# Interface variants of a minibinder against Pseudomonas dephospho-CoA kinase

The surface covered by the binder on Pseudomonas dephospho-CoA kinase was largely helical and acidic, with a tryptophan set among aspartates and glutamates and a lysine toward one end. The 80-residue minibinder lay across it with its first and third helices. All structures and effects described here were computed, and they remain plausible predictions untested by experiment.

Target sequence: MNKEEWIEAALPNYILTNPALLAEISGLSEKDQLDQILWAFEDEAEALNIEPWELALDFSDKSEDEVKALRLAVHQEAAKTLEMDWEEYCALNAVEV

Starting binder sequence: SRIRAVIARLRELAERTVEEIERAPSVDPALKAFLIREIRKLFSALVDIVEEEEDNGEAIDRALAIAREARSLARAAAAQ

Predicted complex (target, then binder):
Amino acid sequence: MNKEEWIEAALPNYILTNPALLAEISGLSEKDQLDQILWAFEDEAEALNIEPWELALDFSDKSEDEVKALRLAVHQEAAKTLEMDWEEYCALNAVEV
Amino acid sequence: SRIRAVIARLRELAERTVEEIERAPSVDPALKAFLIREIRKLFSALVDIVEEEEDNGEAIDRALAIAREARSLARAAAAQ
Repeated sequence: MNKEEWIEAALPNYILTNPALLAEISGLSEKDQLDQILWAFEDEAEALNIEPWELALDFSDKSEDEVKALRLAVHQEAAKTLEMDWEEYCALNAVEV
Repeated sequence: SRIRAVIARLRELAERTVEEIERAPSVDPALKAFLIREIRKLFSALVDIVEEEEDNGEAIDRALAIAREARSLARAAAAQ
């Protein structure tokens, strides 16, 4: 499952916590509603100074162990993309194994 | 329609990004000017893609994703 799938899975739970937004968009088409919900979710992640995929994990039904594994997998991919030594990456980004 | 909302979103993100670069306290003025020019050029191109690909939802979604990534990178640069 990729980061986009995590975000999409979080949106139903997210909108339940934001009934004012749900009421405001109720007259829009389904696609326009999804856009508005996604953009509000992204803006909230930005206000918290985290990535949308990180916020999505907070809205998941996943176990604590699974969330930890998924966060680790994202960091391992990032370290690989940067061609950075894994131990150095973890120290600089405060990643706990 | 969806296209008008997407273009409005792209323009809003561009404006927020430019404003944040302009306000960055530690960034060299020449670097600010360069980043602002590149952000405006990129977001203008994304709007053009959305207008050209109006029936291609996948292309529109990709344009929005590129905009989000570009804004994230620009905000990181401005925080230095």

Each design was made from the incumbent, meaning the best-ranked binder at that point, and was compared with it.

## Helix 1 and the target tryptophan

The first design carried R9L and ranked far worse than the starting binder. Binder R9, on helix 1, had lain against target W39, hydrogen-bonded to its backbone and formed salt bridges with target E42 and D43. Leucine can cover an aromatic ring but offers neither a charge nor a side-chain hydrogen bond, which probably accounted for the loss. The variant could not be placed reliably on the target, so its own contacts were unknown.

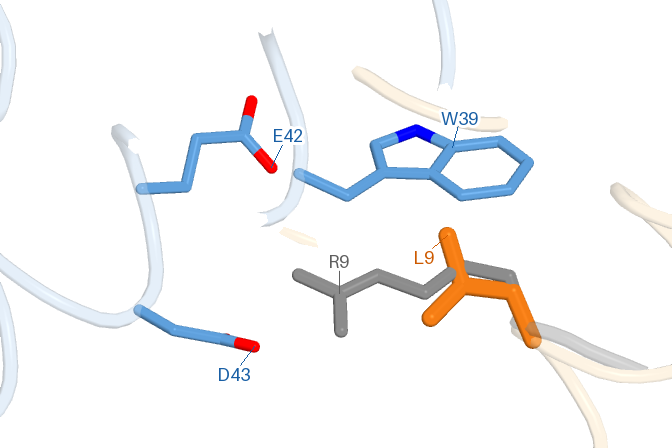
R9L overlaid on the incumbent's pose, with the old side chain in gray, the new one in orange and target W39, E42 and D43 in blue. Here and below, any dashes link polar atoms that lie close in one sampled model; a bond that most other predictions lack is treated as absent in the text.

With A5Y, predicted affinity fell sharply. Binder A5, a helical turn from R9, had rested its methyl group on target W39, whereas the tyrosine variant had no dependable pose. A broad, rigid ring may have been hard to accommodate beside the tryptophan.

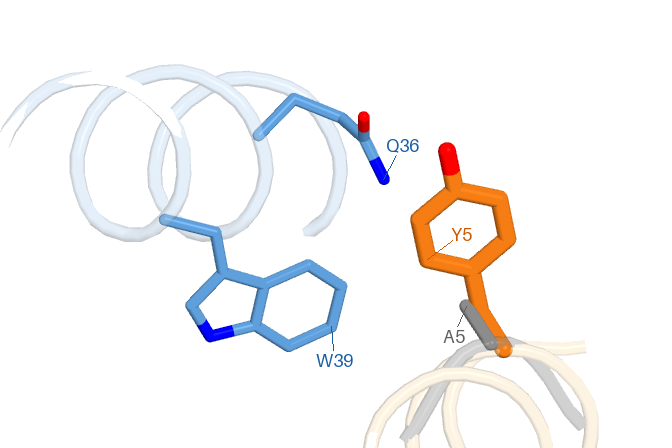
A5Y superimposed on the incumbent's pose, beside target Q36 and W39.

Combining V6M, L64H and S72T made the modelled interaction much weaker. Binder V6 and L64 had met target W39 from helices 1 and 3, respectively, while binder S72 had only grazed target E51. No convincing complex was obtained. A longer residue at position 6 and a more polar one at 64 could each have disturbed the packing around the tryptophan, but their effects could not be separated from each other or from S72T.

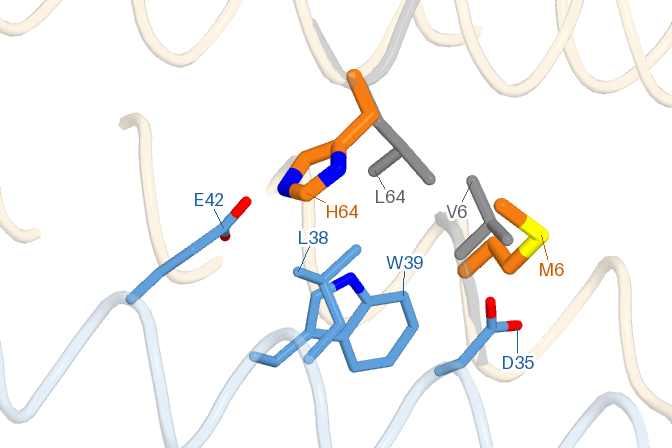
L64H and V6M overlaid on the incumbent's pose, with target D35, L38, W39 and E42.

V6R alone was predicted to weaken binding greatly. The valine had given target W39 a compact nonpolar neighbour, and with arginine the binder's position became uncertain. Although a positive charge might seem suited to an acidic target, this site probably had little room for a long side chain whose tip needs water or a polar partner.

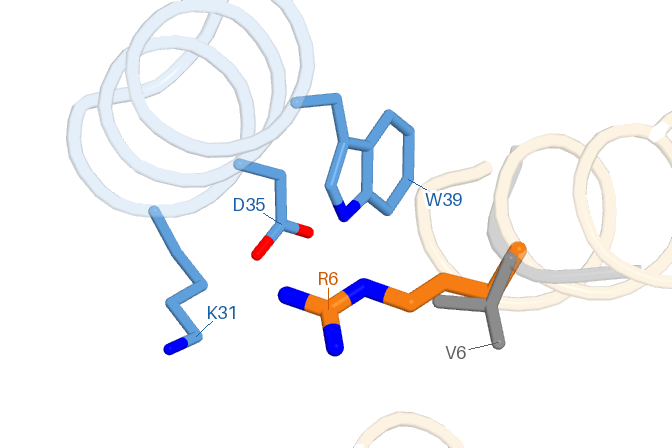
V6R placed on the incumbent's pose, near target K31, D35 and W39.

## The tryptophan and its charged neighbours

A design with L64R, R68Y and S72Q, all on helix 3, ranked far below the incumbent. Binder L64 had contacted target W39, binder R68 had paired with target E42, and binder S72 had sat at the margin of target E51. The changes put a charge at a nonpolar contact and removed one from a salt bridge. Either could have been costly, but with no trustworthy pose and no single-change comparison, the cause stayed unresolved.

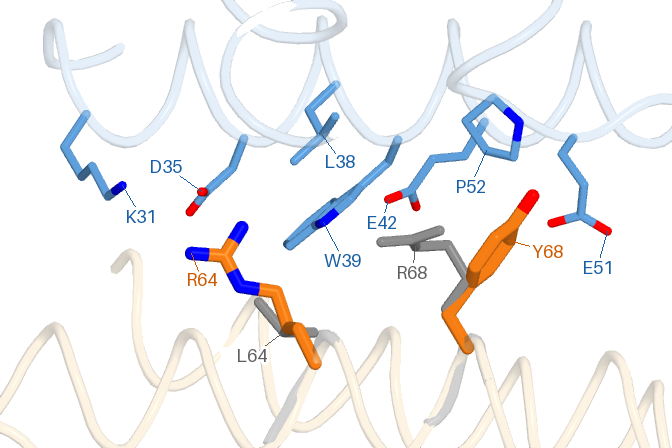
R68Y and L64R overlaid on the incumbent's pose, with target residues including W39, E42, E51 and P52.

Predicted binding was greatly reduced by R2K, V6L and S72R together. Binder R2 had formed a salt bridge with target D35 while lying along target K31, despite their like charges. Lysine retained that positive charge, and leucine retained the nonpolar character next to target W39, yet the variant found no well-defined placement. Side-chain shape may have mattered at these positions, or the much larger residue at 72 may have fitted poorly near target E51.

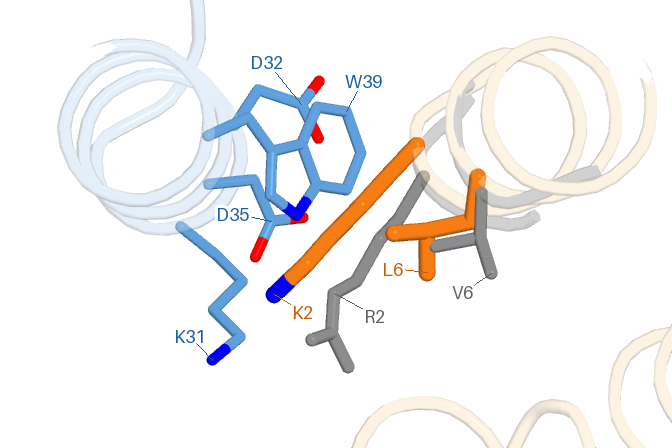
R2K and V6L superimposed on the incumbent's pose, with target K31, D32, D35 and W39.

The V6G design ranked worse, though by a smaller margin than the preceding ones. The binder still docked, but glycine scarcely reached target W39, and binder D61 now lay close to the like-charged target D35. Lost packing was the likely cause, perhaps compounded by glycine's low helix propensity. Taken with V6R, this suggested that position 6 needed enough bulk to meet the ring without crowding it.

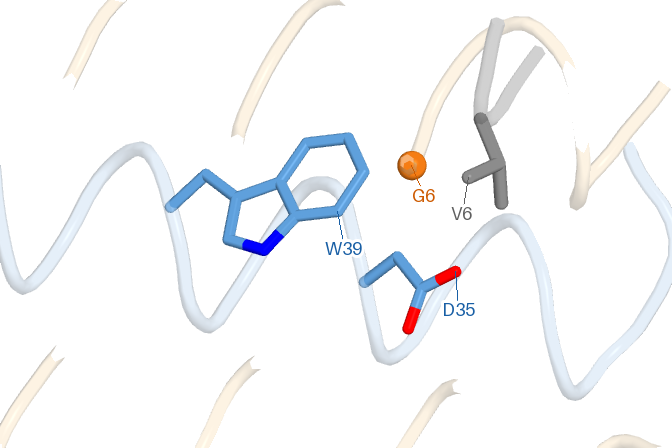
V6G with target D35 and W39.

## The lysine end and the glutamate end

The changes R2W, D61E and R71Y together lowered predicted affinity steeply. Each original binder residue had made a salt bridge: R2 with target D35, D61 with target K31, and R71 with target E46. The aromatic replacements could not preserve such pairs, and glutamate would have held its charge farther out than aspartate. The complex was too uncertain to show which change mattered.

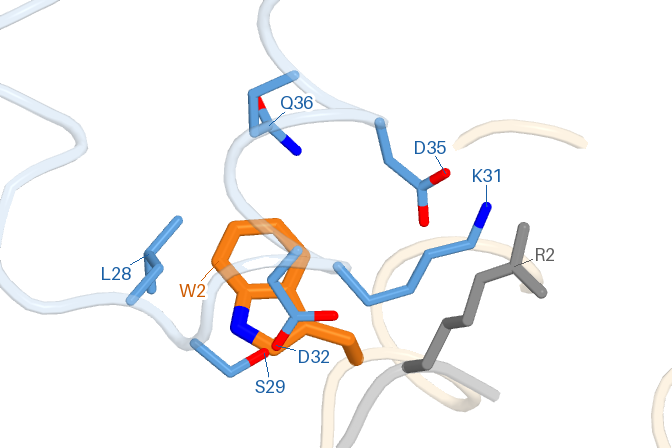
R2W overlaid on the incumbent's pose, among target L28, S29, K31, D32, D35 and Q36.

D61G on its own left the modelled interaction far weaker. It removed the carboxylate that had paired with target K31, and no reliable binding mode remained. That pair may have helped to position helix 3, although glycine could also have loosened the helix itself.

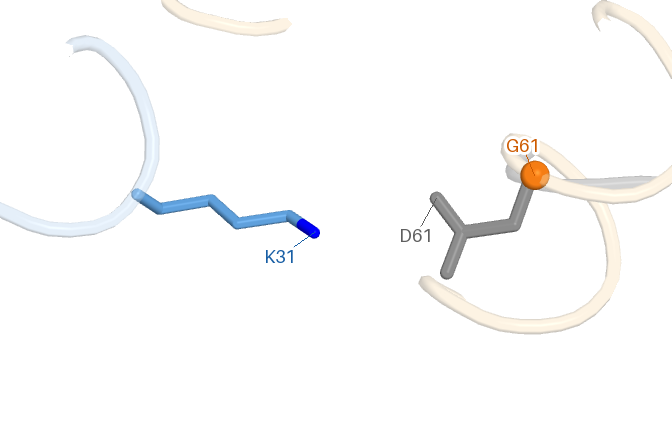
D61G placed on the incumbent's pose, opposite target K31.

The design combining S1M, R9K and R75F ranked much worse. Binder S1, in the terminal loop, had only brushed target D32, whereas binder R75 had lain against target E46 and formed a salt bridge with it. Lysine at position 9 kept the charge but lacked the flat guanidinium group with which arginine could engage target W39, E42 and D43 at once. Both arginine replacements were plausible causes, and there was no credible pose to distinguish them.

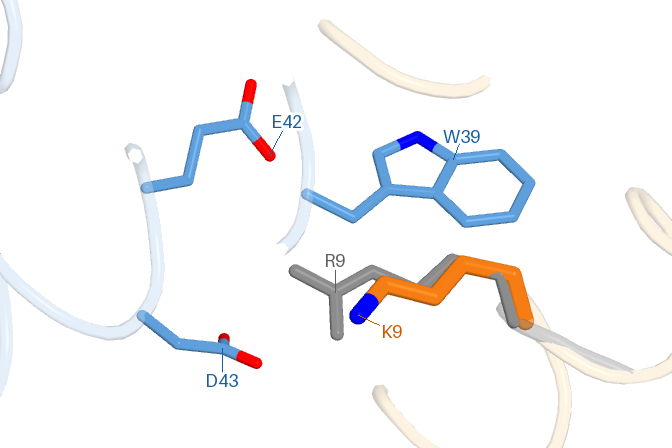
R9K superimposed on the incumbent's pose, with target W39, E42 and D43.

Tested singly, R71Y was predicted to weaken binding severely. Tyrosine could not replace the salt bridge from binder R71 to target E46, and the binder no longer settled into a clear position. A positive charge therefore seemed important here. This change might also have been enough to explain the earlier result with R2W and D61E.

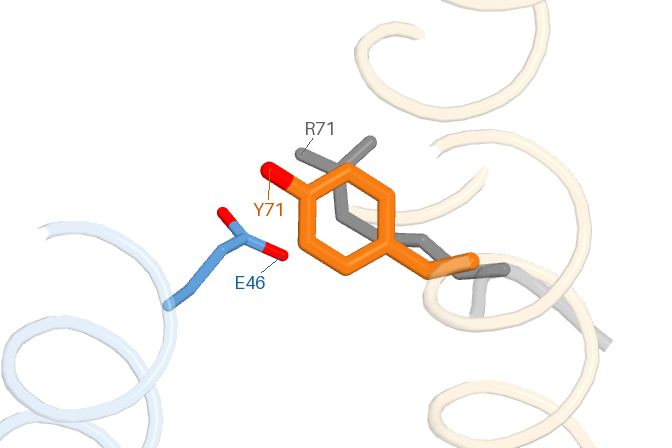
R71Y overlaid on the incumbent's pose, facing target E46.

## Along helix 3 and the rim of the site

G57D improved predicted binding and replaced the starting binder as the incumbent. Binder G57, on helix 3, had made no consistent contact, whereas the aspartate rested against target K31. A negative side chain suits the neighbourhood of a lysine, although no salt bridge was seen. Farther along the helix, binder R68 gained packing against target P52 and binder S72 gained a hydrogen bond to target E51, while binder D61 came near the like-charged target D35. The benefit may thus have come partly from better seating of the whole helix.

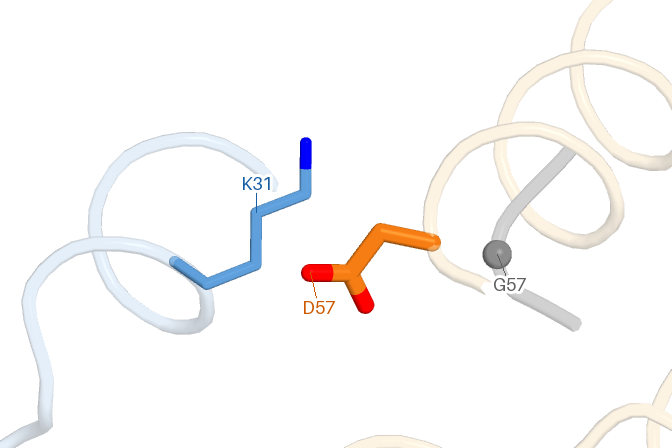
G57D beside target K31.

Adding A65E left predicted binding essentially unchanged, and this design was not kept. Binder A65 had been only marginally in contact with target E4, and the glutamate brought a negative charge close to that acidic residue. Any repulsion was apparently small or offset by other effects.

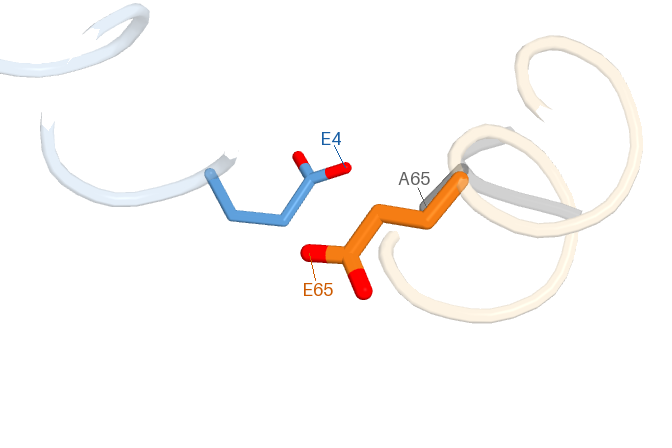
A65E beside target E4.

When A5R, A65E and A78I were introduced together, predicted affinity rose, and all three were carried forward with G57D. Binder R5 maintained the contact that alanine had made with target W39. Given the A5Y result, this suggested that position 5 could accept a long, flexible side chain more readily than a rigid ring. Binder E65 now lay against target E4 despite their like charges, and binder I78, like the alanine before it, had no lasting contact.

Elsewhere, binder E69 gained a salt bridge with target K3 and binder L73 settled against target A78 and T81, while binder R75 lost its packing against target E46. Because A65E alone had been neutral, the gain probably required at least one of the other changes, but neither was tested separately.

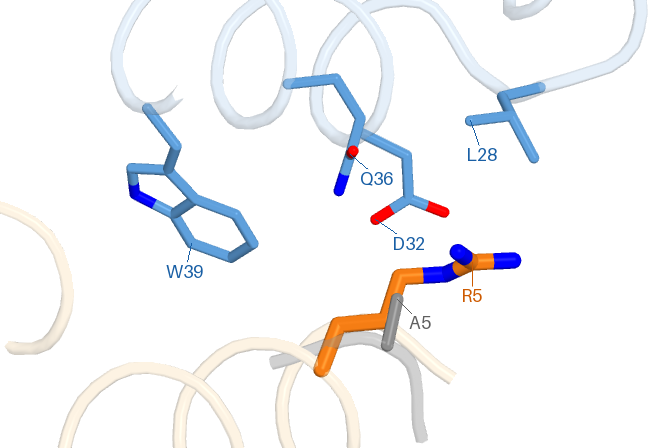
A5R with target L28, D32, Q36 and W39.

A79R was predicted to strengthen binding, and this design became the incumbent. Binder A79, in the loop after helix 3, had touched target L92. The arginine instead formed a salt bridge with target E51 and lay against target N93. Its length and charge probably let it exchange a small nonpolar contact for a better match to the acidic rim.

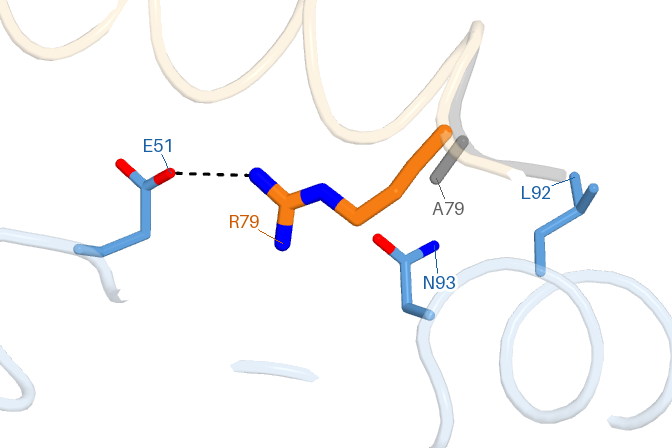
A79R with target E51, L92 and N93.

With E19R, D57P and S72R, the modelled interaction became much weaker, and the incumbent was retained. Binder position 19 made no stable contact before or after. Proline at 57 lost the contact with target K31, and arginine at 72 only skimmed target E51, to which serine had hydrogen-bonded. The salt bridge from binder D61 to target K31 also disappeared, and the packing of binder R5 shifted from target W39 to D32.

Binder R68 and R75 gained packing against target E42 and E46, respectively, and binder E20 was no longer close to the like-charged E46, but these shifts evidently did not compensate. Proline may have disturbed helix 3, and arginine may have been too long for position 72, though neither effect was isolated.

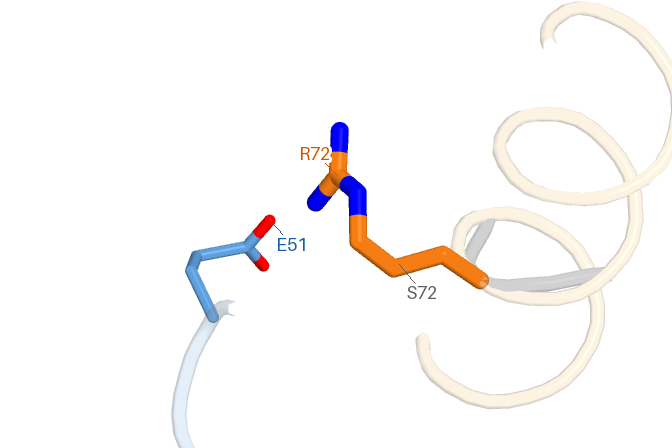
S72R and target E51, with the incumbent laid onto the variant's pose.

## The interface as a whole

The best design overall carried A5R, G57D, A65E, A78I and A79R. It ranked far better than the starting binder, and its interface was predicted with confidence.

Final binder sequence: SRIRRVIARLRELAERTVEEIERAPSVDPALKAFLIREIRKLFSALVDIVEEEEDNDEAIDRALEIAREARSLARAAIRQ

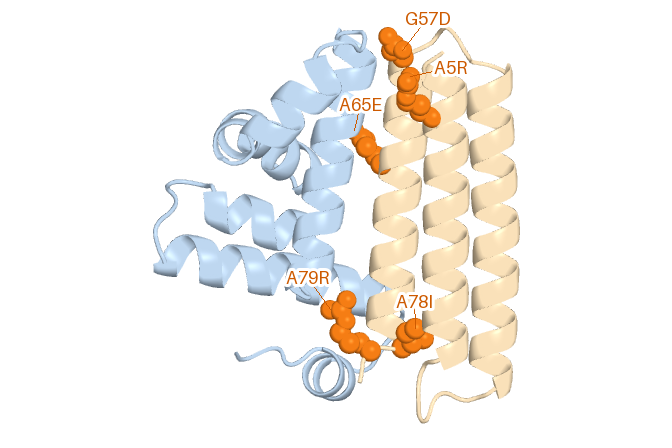
The whole final complex, with the target in pale blue, the binder in pale orange and the side chains that differ from the start as orange spheres.

The predictions favored a binder that enclosed target W39 with compact nonpolar residues, V6 and L64, together with the arginines at positions 5 and 9. Around that centre, they favored binder arginines facing target acids. In the final model R2 paired with D35, R5 with D32, R9 with E42 and D43, R16 with D43 and E46, R68 with E4 and E42, R71 with E46, and both R75 and R79 with E51. The target's lysines were met by acidic binder residues, with D57 and D61 at K31 and E69 at K3. A small hydrogen-bonding residue at binder position 72 and nonpolar packing of binder L73 and A77 against target L82 extended the interface, although their separate contributions were not tested.

The single changes argued most clearly against leucine at binder position 9, tyrosine at 5 or 71, arginine or glycine at 6, and glycine at 61. Polar residues at 64, larger residues at 72 and proline at 57 appeared only in poorly ranked combinations, so the case against them was less certain. Overall, the predictions favored preserving the close fit around the tryptophan and its flanking salt bridges, while adding complementary charges at the edges of the site.